# Substitutions in a minibinder against a putative GTP cyclohydrolase 1 type 2

The surface this binder covers is made mainly of two helical stretches of a bacterial protein, a putative GTP cyclohydrolase 1 type 2. It is rich in alanine, with a glutamate and an arginine among its larger side chains. The binder is a helical minibinder of 69 residues. All structures and binding effects here come from computation, and none has been measured.

Target sequence: MDTQGTAAACMLVFYVPAAQAEAVKAAVFAAGAGRIGAYDCCCWQTTGNGQFRPLEGSRPYLGTQGRVEHVEEVRVEMVCRPECIEAVVAALRRAHPYETPAYAYWPVGGVSE

Starting binder sequence: SLEELRETLRVIFAVLEALEALGEKDLEKKAKETVKEYNLDISEELLEEFIRLYVESPEGREIMEKIFQ

Co-folded model of the target and the binder:
């Protein structure tokens, strides 16, 4: 939300296995995410442990249906212009190794320019 | 391995789609720059053929969409 009540940016967060983090970032940056003023490829990330249990009907990249899988993941966080978010999410979903990637975005203010 | 190549091609497909959606005029140049910058493991010959199929072959693009769904 900017000073006019319209969001000036979105915050995008996604989670990805550590081995694929750089490649997936390439796709979302190509779609326009991570631009702050005269800088691009801007993000912050941290390594952690994710988990999930694939259910009936899933086609998991990792793990076995019915078993909780634990995986080293990177949580990637970046700013994205609202007009780019649709293309960025499409790029994320295409590039991500999981059929159902974990991600979220929400409007934010106060982004440097 | 074949699985590693498949994942690399998935990312390259996503990059090509993203660049096209933004109206990039030189998809080949920009896609090659991205592959180099992120050290994606693919031969230049295969990369060039993949890009050519994306740009010039509607049938090729349709297959890519199904494979990387």
């Amino acid at each position: 939300m900017d000073t006019q009540g319209t969001a000036a940016a979105c915050m995008l967060v996604f989670y990805v296995p550590a081995a694929q983090a750089e490649a997936v970032k390439a796709a979302v940056f190509a779609a326009g995410a991570g631009r702050i003023g005269a800088y691009d490829c801007c993000c912050w990330q941290t390594t952690g442990n994710g988990q999930f249990r694939p259910l009936e009907g899933s086609r998991p990249y990792l793990g076995t249906q019915g078993r909780v899988e634990h995986v080293e993941e990177v949580r990637v966080e970046m700013v994205c212009r609202p007009e780019c978010i649709e293309a960025v999410v499409a790029a994320l979903r295409r590039a991500h190794p999981y059929e159902t990637p974990a991600y979220a975005y929400w409007p934010v203010g106060g982004v440097s320019e | 391995s074949l699985e590693e190549l498949r994942e690399t091609l998935r990312v390259i497909f996503a990059v090509l789609e993203a660049l096209e959606a933004l109206g990039e005029k030189d998809l080949e140049k920009k896609a090659k720059e991205t592959v180099k910058e992120y050290n994606l493991d693919i031969s230049e010959e295969l990369l060039e053929e993949f890009i050519r199929l994306y740009v010039e072959s509607p049938e090729g693009r349709e297959i890519m969409e199904k494979i990387f769904q």

The binder's first helix lies across target Ala23, Ala27, Ala30, Ala31, Arg94 and Ala95. Its second helix, the following loop and its fourth helix add contacts. Each variant is built on the incumbent, the best design so far, and compared with it.

## Tyr38 to Phe, Leu46 to Ile and Glu48 to Lys

Binder Tyr38, in the second helix, rests against target Glu22 and Ala26. Leu46 and Glu48, in the binder's third helix, have no lasting contact with the target. This form is predicted to perform better than the starting design and becomes the incumbent.

Phe38 lies against target Ala26, Phe29 and Cys41, while Ile46 and Lys48 stay out of the interface. Losing the hydroxyl may suit the ring to this nonpolar patch, although the three substitutions are not tested separately.

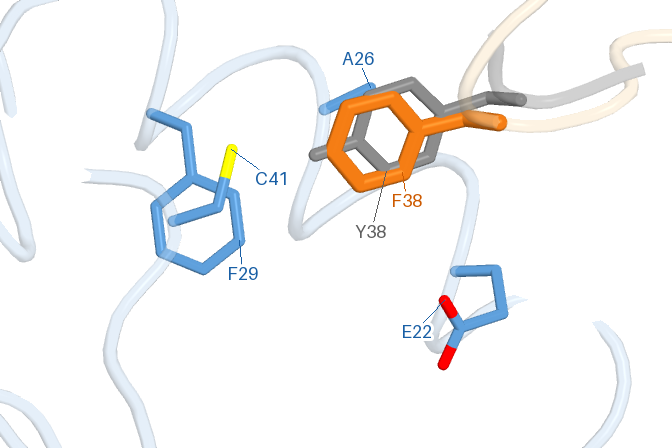
Binder Tyr38 to Phe, with the old side chain in gray, the new one in orange, and target Glu22, Ala26, Phe29 and Cys41 in blue. The close-ups each come from a single predicted structure, whose polar contacts are dashed; only those that persist from model to model count as bonds in the text.

## Arg10 to Gln and Phe13 to Glu

In the binder's first helix, Arg10 packs against target Arg94 and Ala95, and Phe13 against Arg94. There is reason to expect that this pair makes binding much weaker, so the incumbent stays.

Gln10 hydrogen-bonds to the backbone of target Arg94 and Glu13 forms a salt bridge with its side chain, but binder Phe68 loses its backbone hydrogen bond to that residue. The new polar contacts may be poor compensation for the packing of two large side chains.

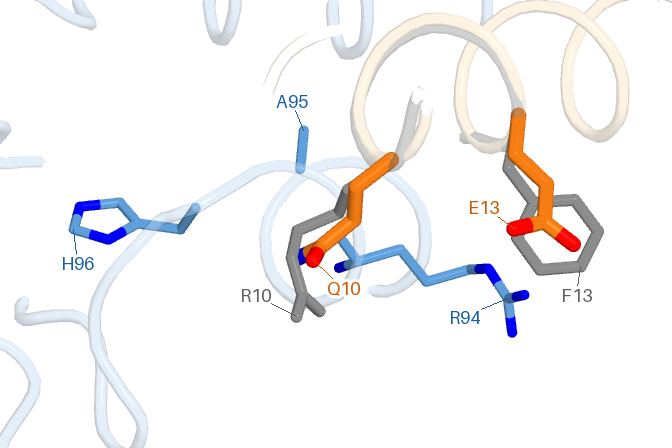
Binder Arg10 to Gln and Phe13 to Glu, beside target Arg94, Ala95 and His96.

## Arg10 to Phe

Binder Arg10, which leans on target Arg94 and Ala95, now changes alone. The predicted effect is a far looser hold on the target.

The variant yields no reliable model of the complex. One possibility is that this spot needs arginine's long, flexible chain and polar tip, which a rigid ring cannot imitate.

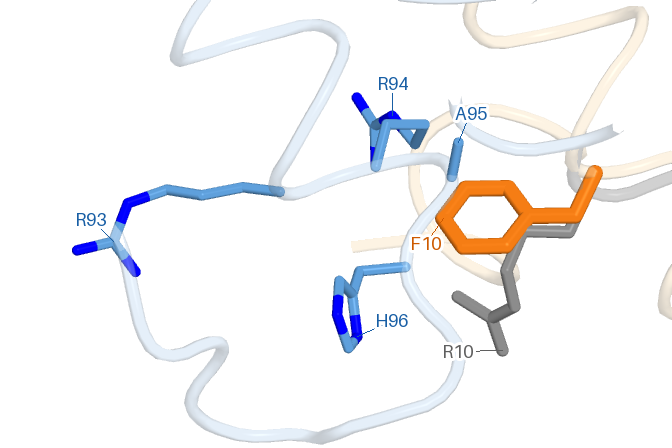
Binder Arg10 to Phe, overlaid on the earlier pose near target Arg93, Arg94, Ala95 and His96.

## Val11 to Tyr and Glu17 to Gln

Binder Val11 touches target Ala23, and Glu17, farther along the same helix, forms a salt bridge with target Arg94. For this variant, binding probably deteriorates sharply.

Its position on the target is uncertain. Tyrosine may be too bulky for the space beside Ala23, and neutral glutamine cannot keep the salt bridge. Either could account for the loss.

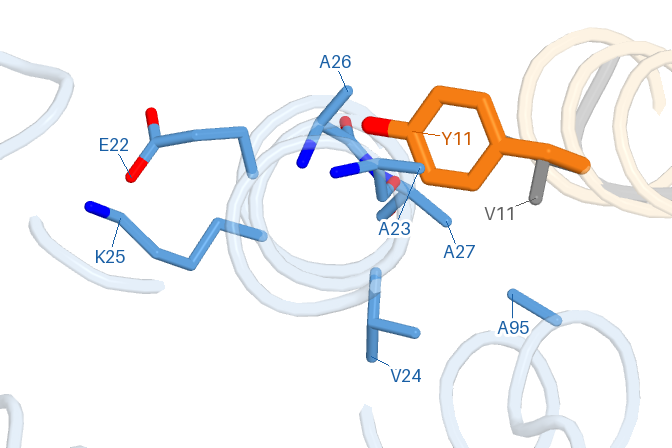
Binder Val11 to Tyr, superimposed on the earlier pose beside target Ala23, Ala26, Ala27 and Ala95.

## Phe38 to Arg

Binder Phe38 covers target Ala26, Phe29 and Cys41. Arginine in its place is expected to weaken binding greatly.

No dependable pose emerges. Although target Glu22 is nearby as a possible partner, the patch itself is nonpolar and probably suits an aromatic ring better than a charged group.

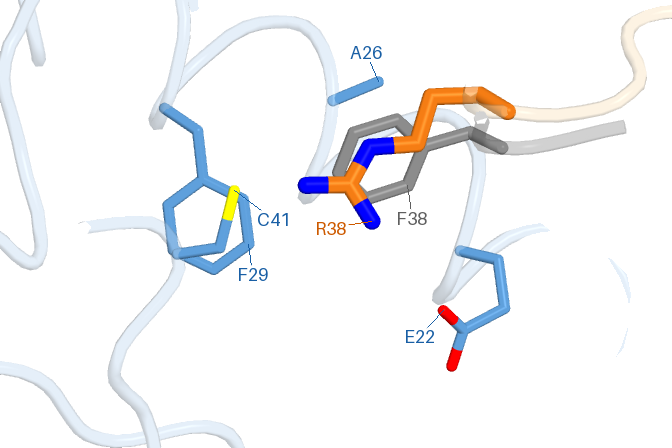
Binder Phe38 to Arg, with target Glu22, Ala26, Phe29 and Cys41.

## Val11 to Ile, Ala14 to Asp and Leu22 to Ala

Along the binder's first helix, Val11 meets target Ala23, Ala14 meets Arg94 and Ala95, and Leu22 meets Ala31. After these substitutions, modelled binding deteriorates steeply.

Ile11 reaches target Ala95 as well as Ala23, and Asp14 forms a salt bridge with Arg94, but Ala22 no longer holds a contact. Binder Arg10 and Phe13 lose their packing on the target, although Arg10 gains a hydrogen bond to the Arg94 backbone. Aspartate may disturb a close fit here, but its effect is not isolated.

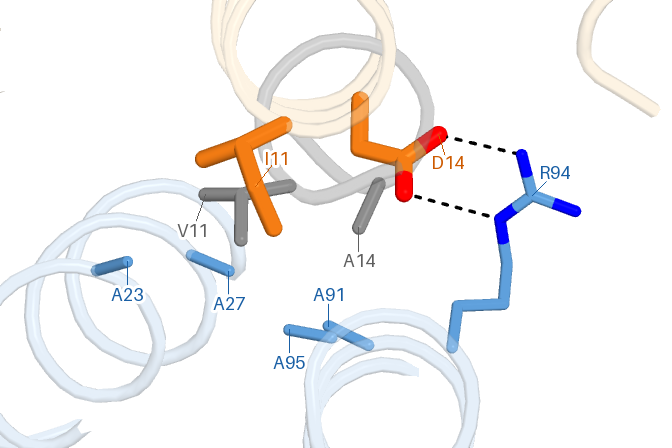
Binder Ala14 to Asp and Val11 to Ile, among target Ala23, Ala27, Ala91, Arg94 and Ala95.

## Ala18 to Gln and Leu19 to Ile

Binder Ala18 sits against target Ala30 and Ala31, and its neighbor Leu19 against Ala30. This form is predicted to perform far worse than the incumbent.

The binder cannot be placed with confidence. Glutamine may need more room than the facing alanines leave, and isoleucine branches close to the backbone, which could also spoil the fit.

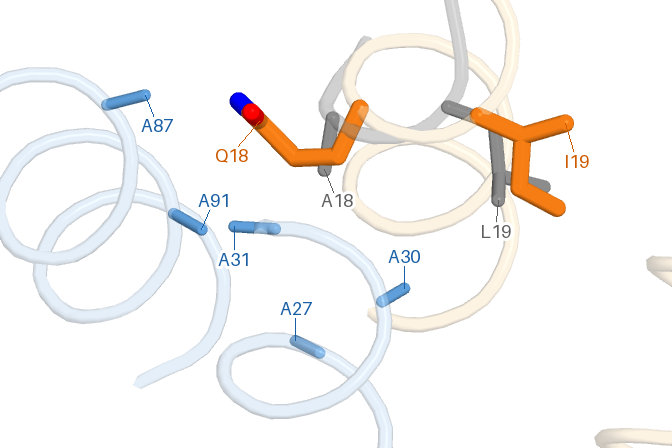
Binder Ala18 to Gln and Leu19 to Ile, facing target Ala27, Ala30, Ala31, Ala87 and Ala91.

## Ala18 to Tyr

Here only binder Ala18, the methyl group against target Ala30 and Ala31, is replaced. There is reason to expect that tyrosine makes binding much weaker.

Again the complex has no well-defined pose. As with glutamine, crowding is the likely reason, since the helices seem to approach too closely for a large side chain.

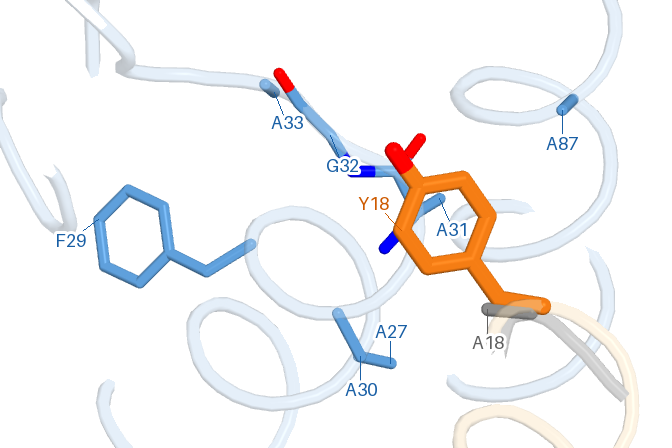
Binder Ala18 to Tyr, laid over the earlier pose near target Ala27, Ala30, Ala31 and Ala87.

## Glu17 to Arg and Phe68 to Glu

Both binder residues engage target Arg94, Glu17 through a salt bridge and Phe68, in the fourth helix, through a backbone hydrogen bond. The computed effect is a much looser hold.

No trustworthy arrangement is found. Arg17 would put a positive charge beside the target's arginine, while removing the Phe68 ring may unsettle the binder's own packing.

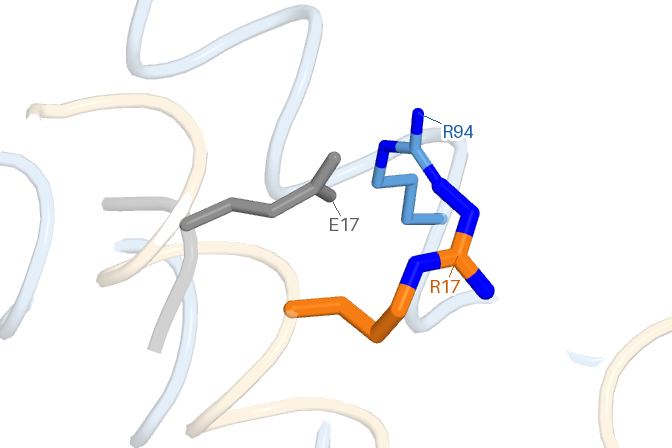
Binder Glu17 to Arg, with target Arg94.

## Leu22 to Gln

Binder Leu22, toward the end of the first helix, packs against target Ala31. With glutamine here, binding probably improves, and the variant becomes the incumbent.

Gln22 keeps that packing and adds a hydrogen bond to the Ala31 backbone, while binder Val15 gains contact with target Ala26. The target helix ends here, and helix ends tend to expose backbone groups. An amide can pair with them as leucine cannot, which plausibly explains the gain.

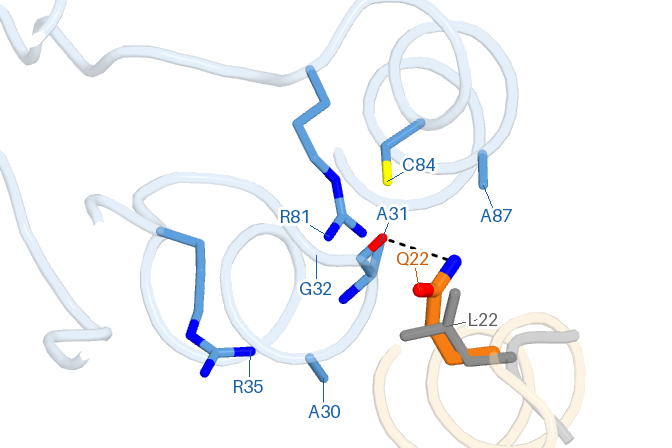
Binder Leu22 to Gln, near target Ala30, Ala31, Gly32 and Arg35.

## Arg10 to Tyr, Val15 to Phe and Leu40 to Tyr

Binder Arg10 contacts target Arg94 and Ala95, Val15 contacts Ala26 and Ala27, and Leu40, in a loop, contacts Ala23. Aromatic rings at all three are expected to weaken binding severely.

The modelled placement is unreliable. A ring at binder position 10 has already fared badly alone, and the other rings may add crowding against the flat alanine surface.

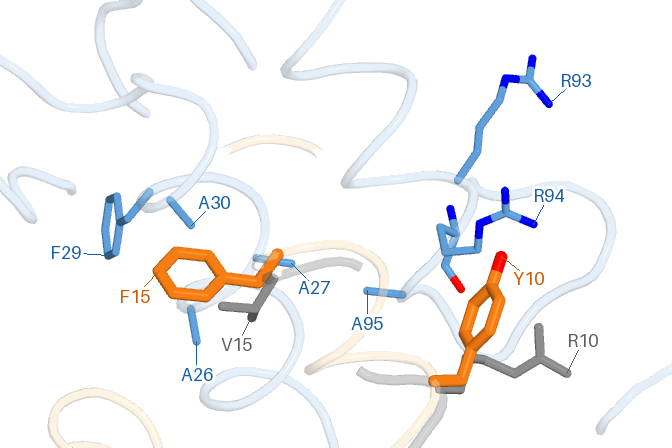
Binder Val15 to Phe and Arg10 to Tyr, set onto the earlier pose with target Ala26, Ala27, Ala30, Arg94 and Ala95.

## Leu19 to Thr

Binder Leu19 lies against target Ala30. After this substitution, predicted binding deteriorates greatly.

There is no convincing pose to inspect. Threonine offers less nonpolar surface and, like the isoleucine tried earlier, branches at its first side-chain carbon. That shape is less favorable in a helix and may be unwelcome here.

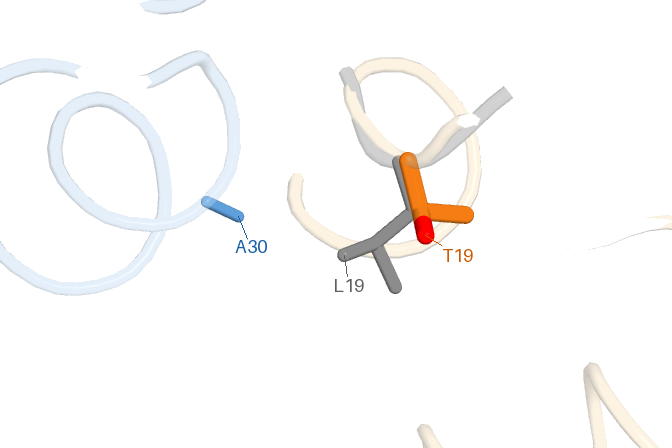
Binder Leu19 to Thr, with target Ala30.

## Ala14 to Asp, Glu17 to Ile and Gln22 to Ala

Binder Ala14 touches target Arg94 and Ala95, Glu17 pairs with the charge of Arg94, and Gln22 hydrogen-bonds to Ala31 and packs against it. This form is computed to perform much worse than the incumbent.

All three new residues still touch their target partners, but the salt bridge and the hydrogen bond are gone. Binder Arg10 also loses its packing on target Arg94, Val15 on Ala27, and Phe38 on Cys41. The missing polar bonds and the shifted fit may both contribute.

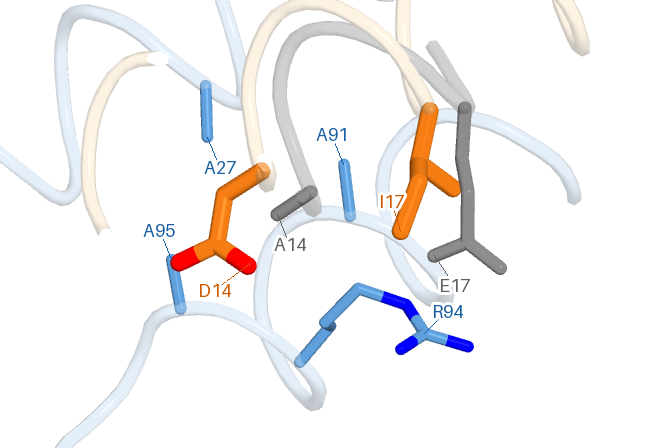
Binder Ala14 to Asp and Glu17 to Ile, near target Ala27, Ala91, Arg94 and Ala95.

## Ala18 to Gly and Leu19 to Tyr

Binder Ala18 rests on target Ala30 and Ala31, and Leu19 on Ala30. There is reason to expect that this pair makes binding stronger, and it is carried forward as the incumbent.

Gly18 only grazes the two alanines. Tyr19 packs against target Ala30, and their backbones form a hydrogen bond. Binder Val15 now reaches target Ala30, Gln22 reaches Gly32, and Phe38 reaches Glu22. Removing the methyl group may let the helices settle closer, consistent with the losses seen with larger residues at position 18, but neither substitution can be credited alone.

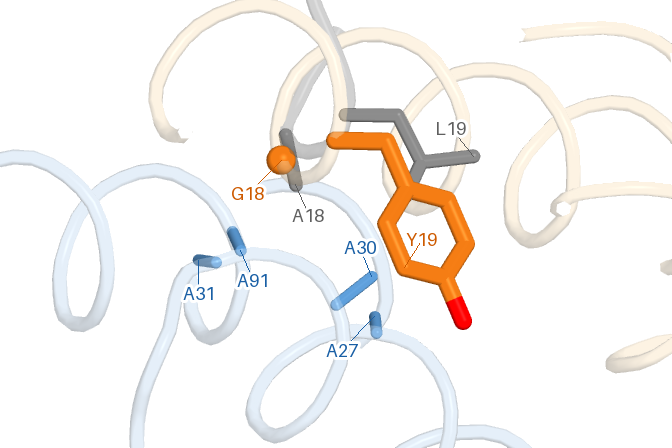
Binder Ala18 to Gly and Leu19 to Tyr, opposite target Ala27, Ala30, Ala31 and Ala91.

## Phe13 to Trp and Ala21 to Met

Binder Phe13 packs against target Arg94, while Ala21, later in the same helix, just brushes Ala87. The predicted effect is a far looser hold.

Trp13 stays on target Arg94 and Met21 packs against Ala87. Binder Gln22 gains a hydrogen bond to the target Ala30 backbone but leaves Gly32, and binder Phe68 loses its bond to Arg94. Added bulk may shift the binder, though these contacts do not clearly explain so large a loss.

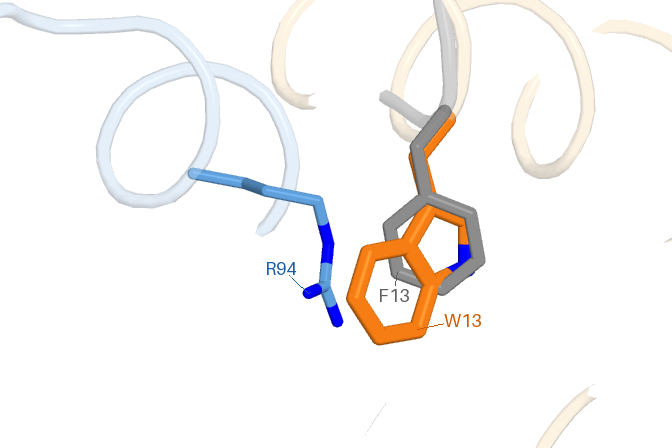
Binder Phe13 to Trp, with target Arg94.

## Leu40 to Ile

Binder Leu40 reaches from its loop to target Ala23. For the isoleucine variant, binding probably persists about unchanged, and the incumbent keeps its leucine.

Ile40 makes only glancing contact with target Ala26. Binder Arg10 gains a hydrogen bond to the target Arg94 backbone, while Val15 loses contact with Ala30. The loop appears to tolerate a nonpolar side chain of the same size.

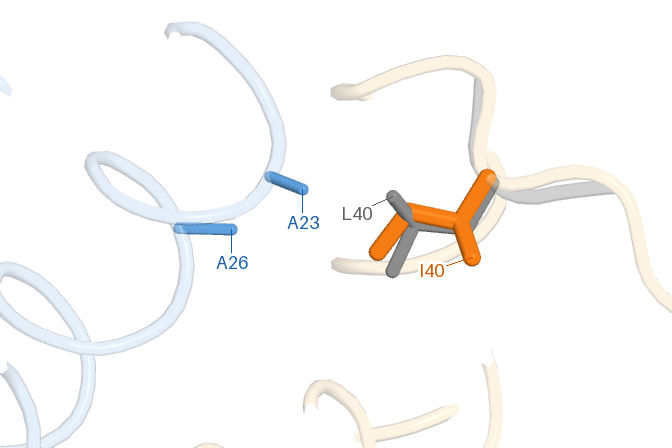
Binder Leu40 to Ile, beside target Ala23 and Ala26.

## Phe38 to Lys, Glu65 to Asp and Phe68 to Gln

Binder Phe38 packs against target Glu22, Ala26, Phe29 and Cys41. From the fourth helix, Glu65 forms a salt bridge with target Arg94, and Phe68 a backbone hydrogen bond. These substitutions are expected to weaken binding greatly.

No pose is well supported. Lys38 puts a charge on the nonpolar patch, as arginine did, and may be enough to explain the loss. The shorter Asp65 and the missing Phe68 ring could add to it.

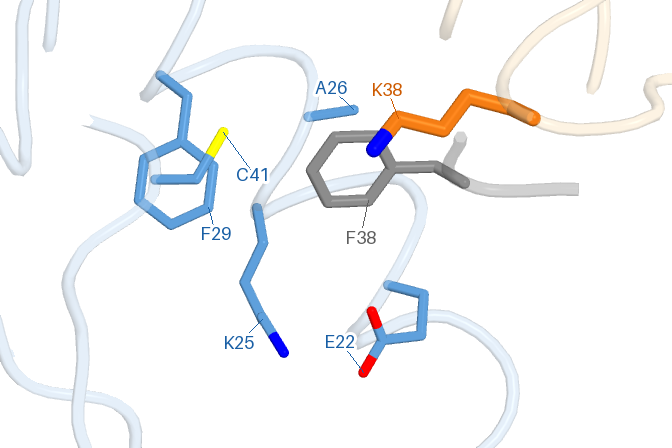
Binder Phe38 to Lys, with target Glu22, Lys25, Ala26, Phe29 and Cys41.

## Arg10 to Leu, Glu17 to Asn and Glu65 to Ile

All three binder residues meet target Arg94, Arg10 by packing and the glutamates by salt bridges. After these substitutions, modelled binding deteriorates sharply, and the incumbent stays.

Leu10 scarcely reaches Arg94, while Asn17 and Ile65 keep no stable target contact. Farther away, binder Tyr19 loses its backbone bond to target Ala30, and Gln22 trades its packing for hydrogen bonds to Ala30 and Arg35. Releasing Arg94 seems to disturb the whole first helix.

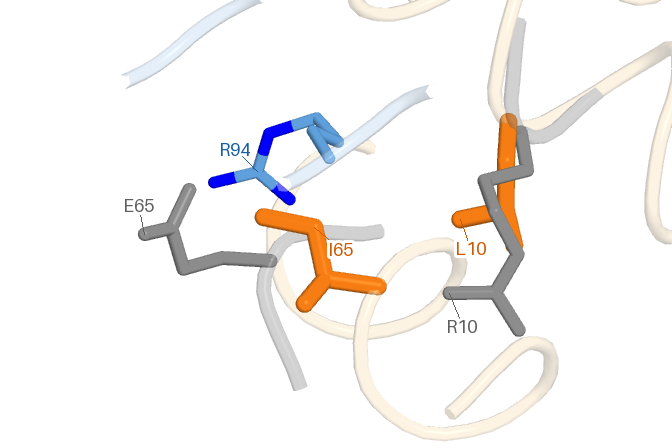
Binder Arg10 to Leu and Glu65 to Ile, around target Arg94.

## The resulting design

The overall best design is the incumbent established by Ala18 to Gly and Leu19 to Tyr. It also carries Tyr38 to Phe, Leu46 to Ile, Glu48 to Lys and Leu22 to Gln. It is predicted to bind far better than the starting design, with a confidently modelled interface.

Final binder sequence: SLEELRETLRVIFAVLEGYEAQGEKDLEKKAKETVKEFNLDISEEILKEFIRLYVESPEGREIMEKIFQ

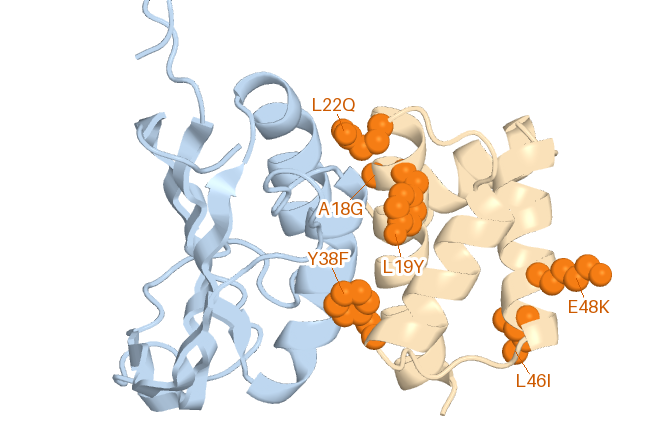
The whole final complex, with the target in pale blue, the binder in pale orange and the side chains that differ from the start as orange spheres.

## What this target wants from a binder

The predictions favor surrounding target Arg94 with binder Glu17 and Glu65 for salt bridges, Arg10, Phe13 and Ala14 for packing, and the Phe68 backbone for a hydrogen bond. Every variant that alters this group fares much worse, even when it makes a new salt bridge, though only Arg10 is changed alone.

Across the target's alanines, the predictions favor compact residues: binder Val11, Ala14 and Val15, and a very small side chain or none at position 18, with Gly18 and Tyr19 as the best pairing tried. They favor glutamine at binder position 22, within reach of the backbone at the end of the target helix, and phenylalanine at 38, over target Ala26, Phe29 and Cys41. Leucine and isoleucine serve comparably at binder position 40.

The changes to avoid, on these predictions, are bulk at binder position 18, a ring at 10, threonine at 19 and a positive charge at 38. Combined substitutions also caution against rings at 11 and 15, aspartate at 14, and giving up the negative charges that face target Arg94.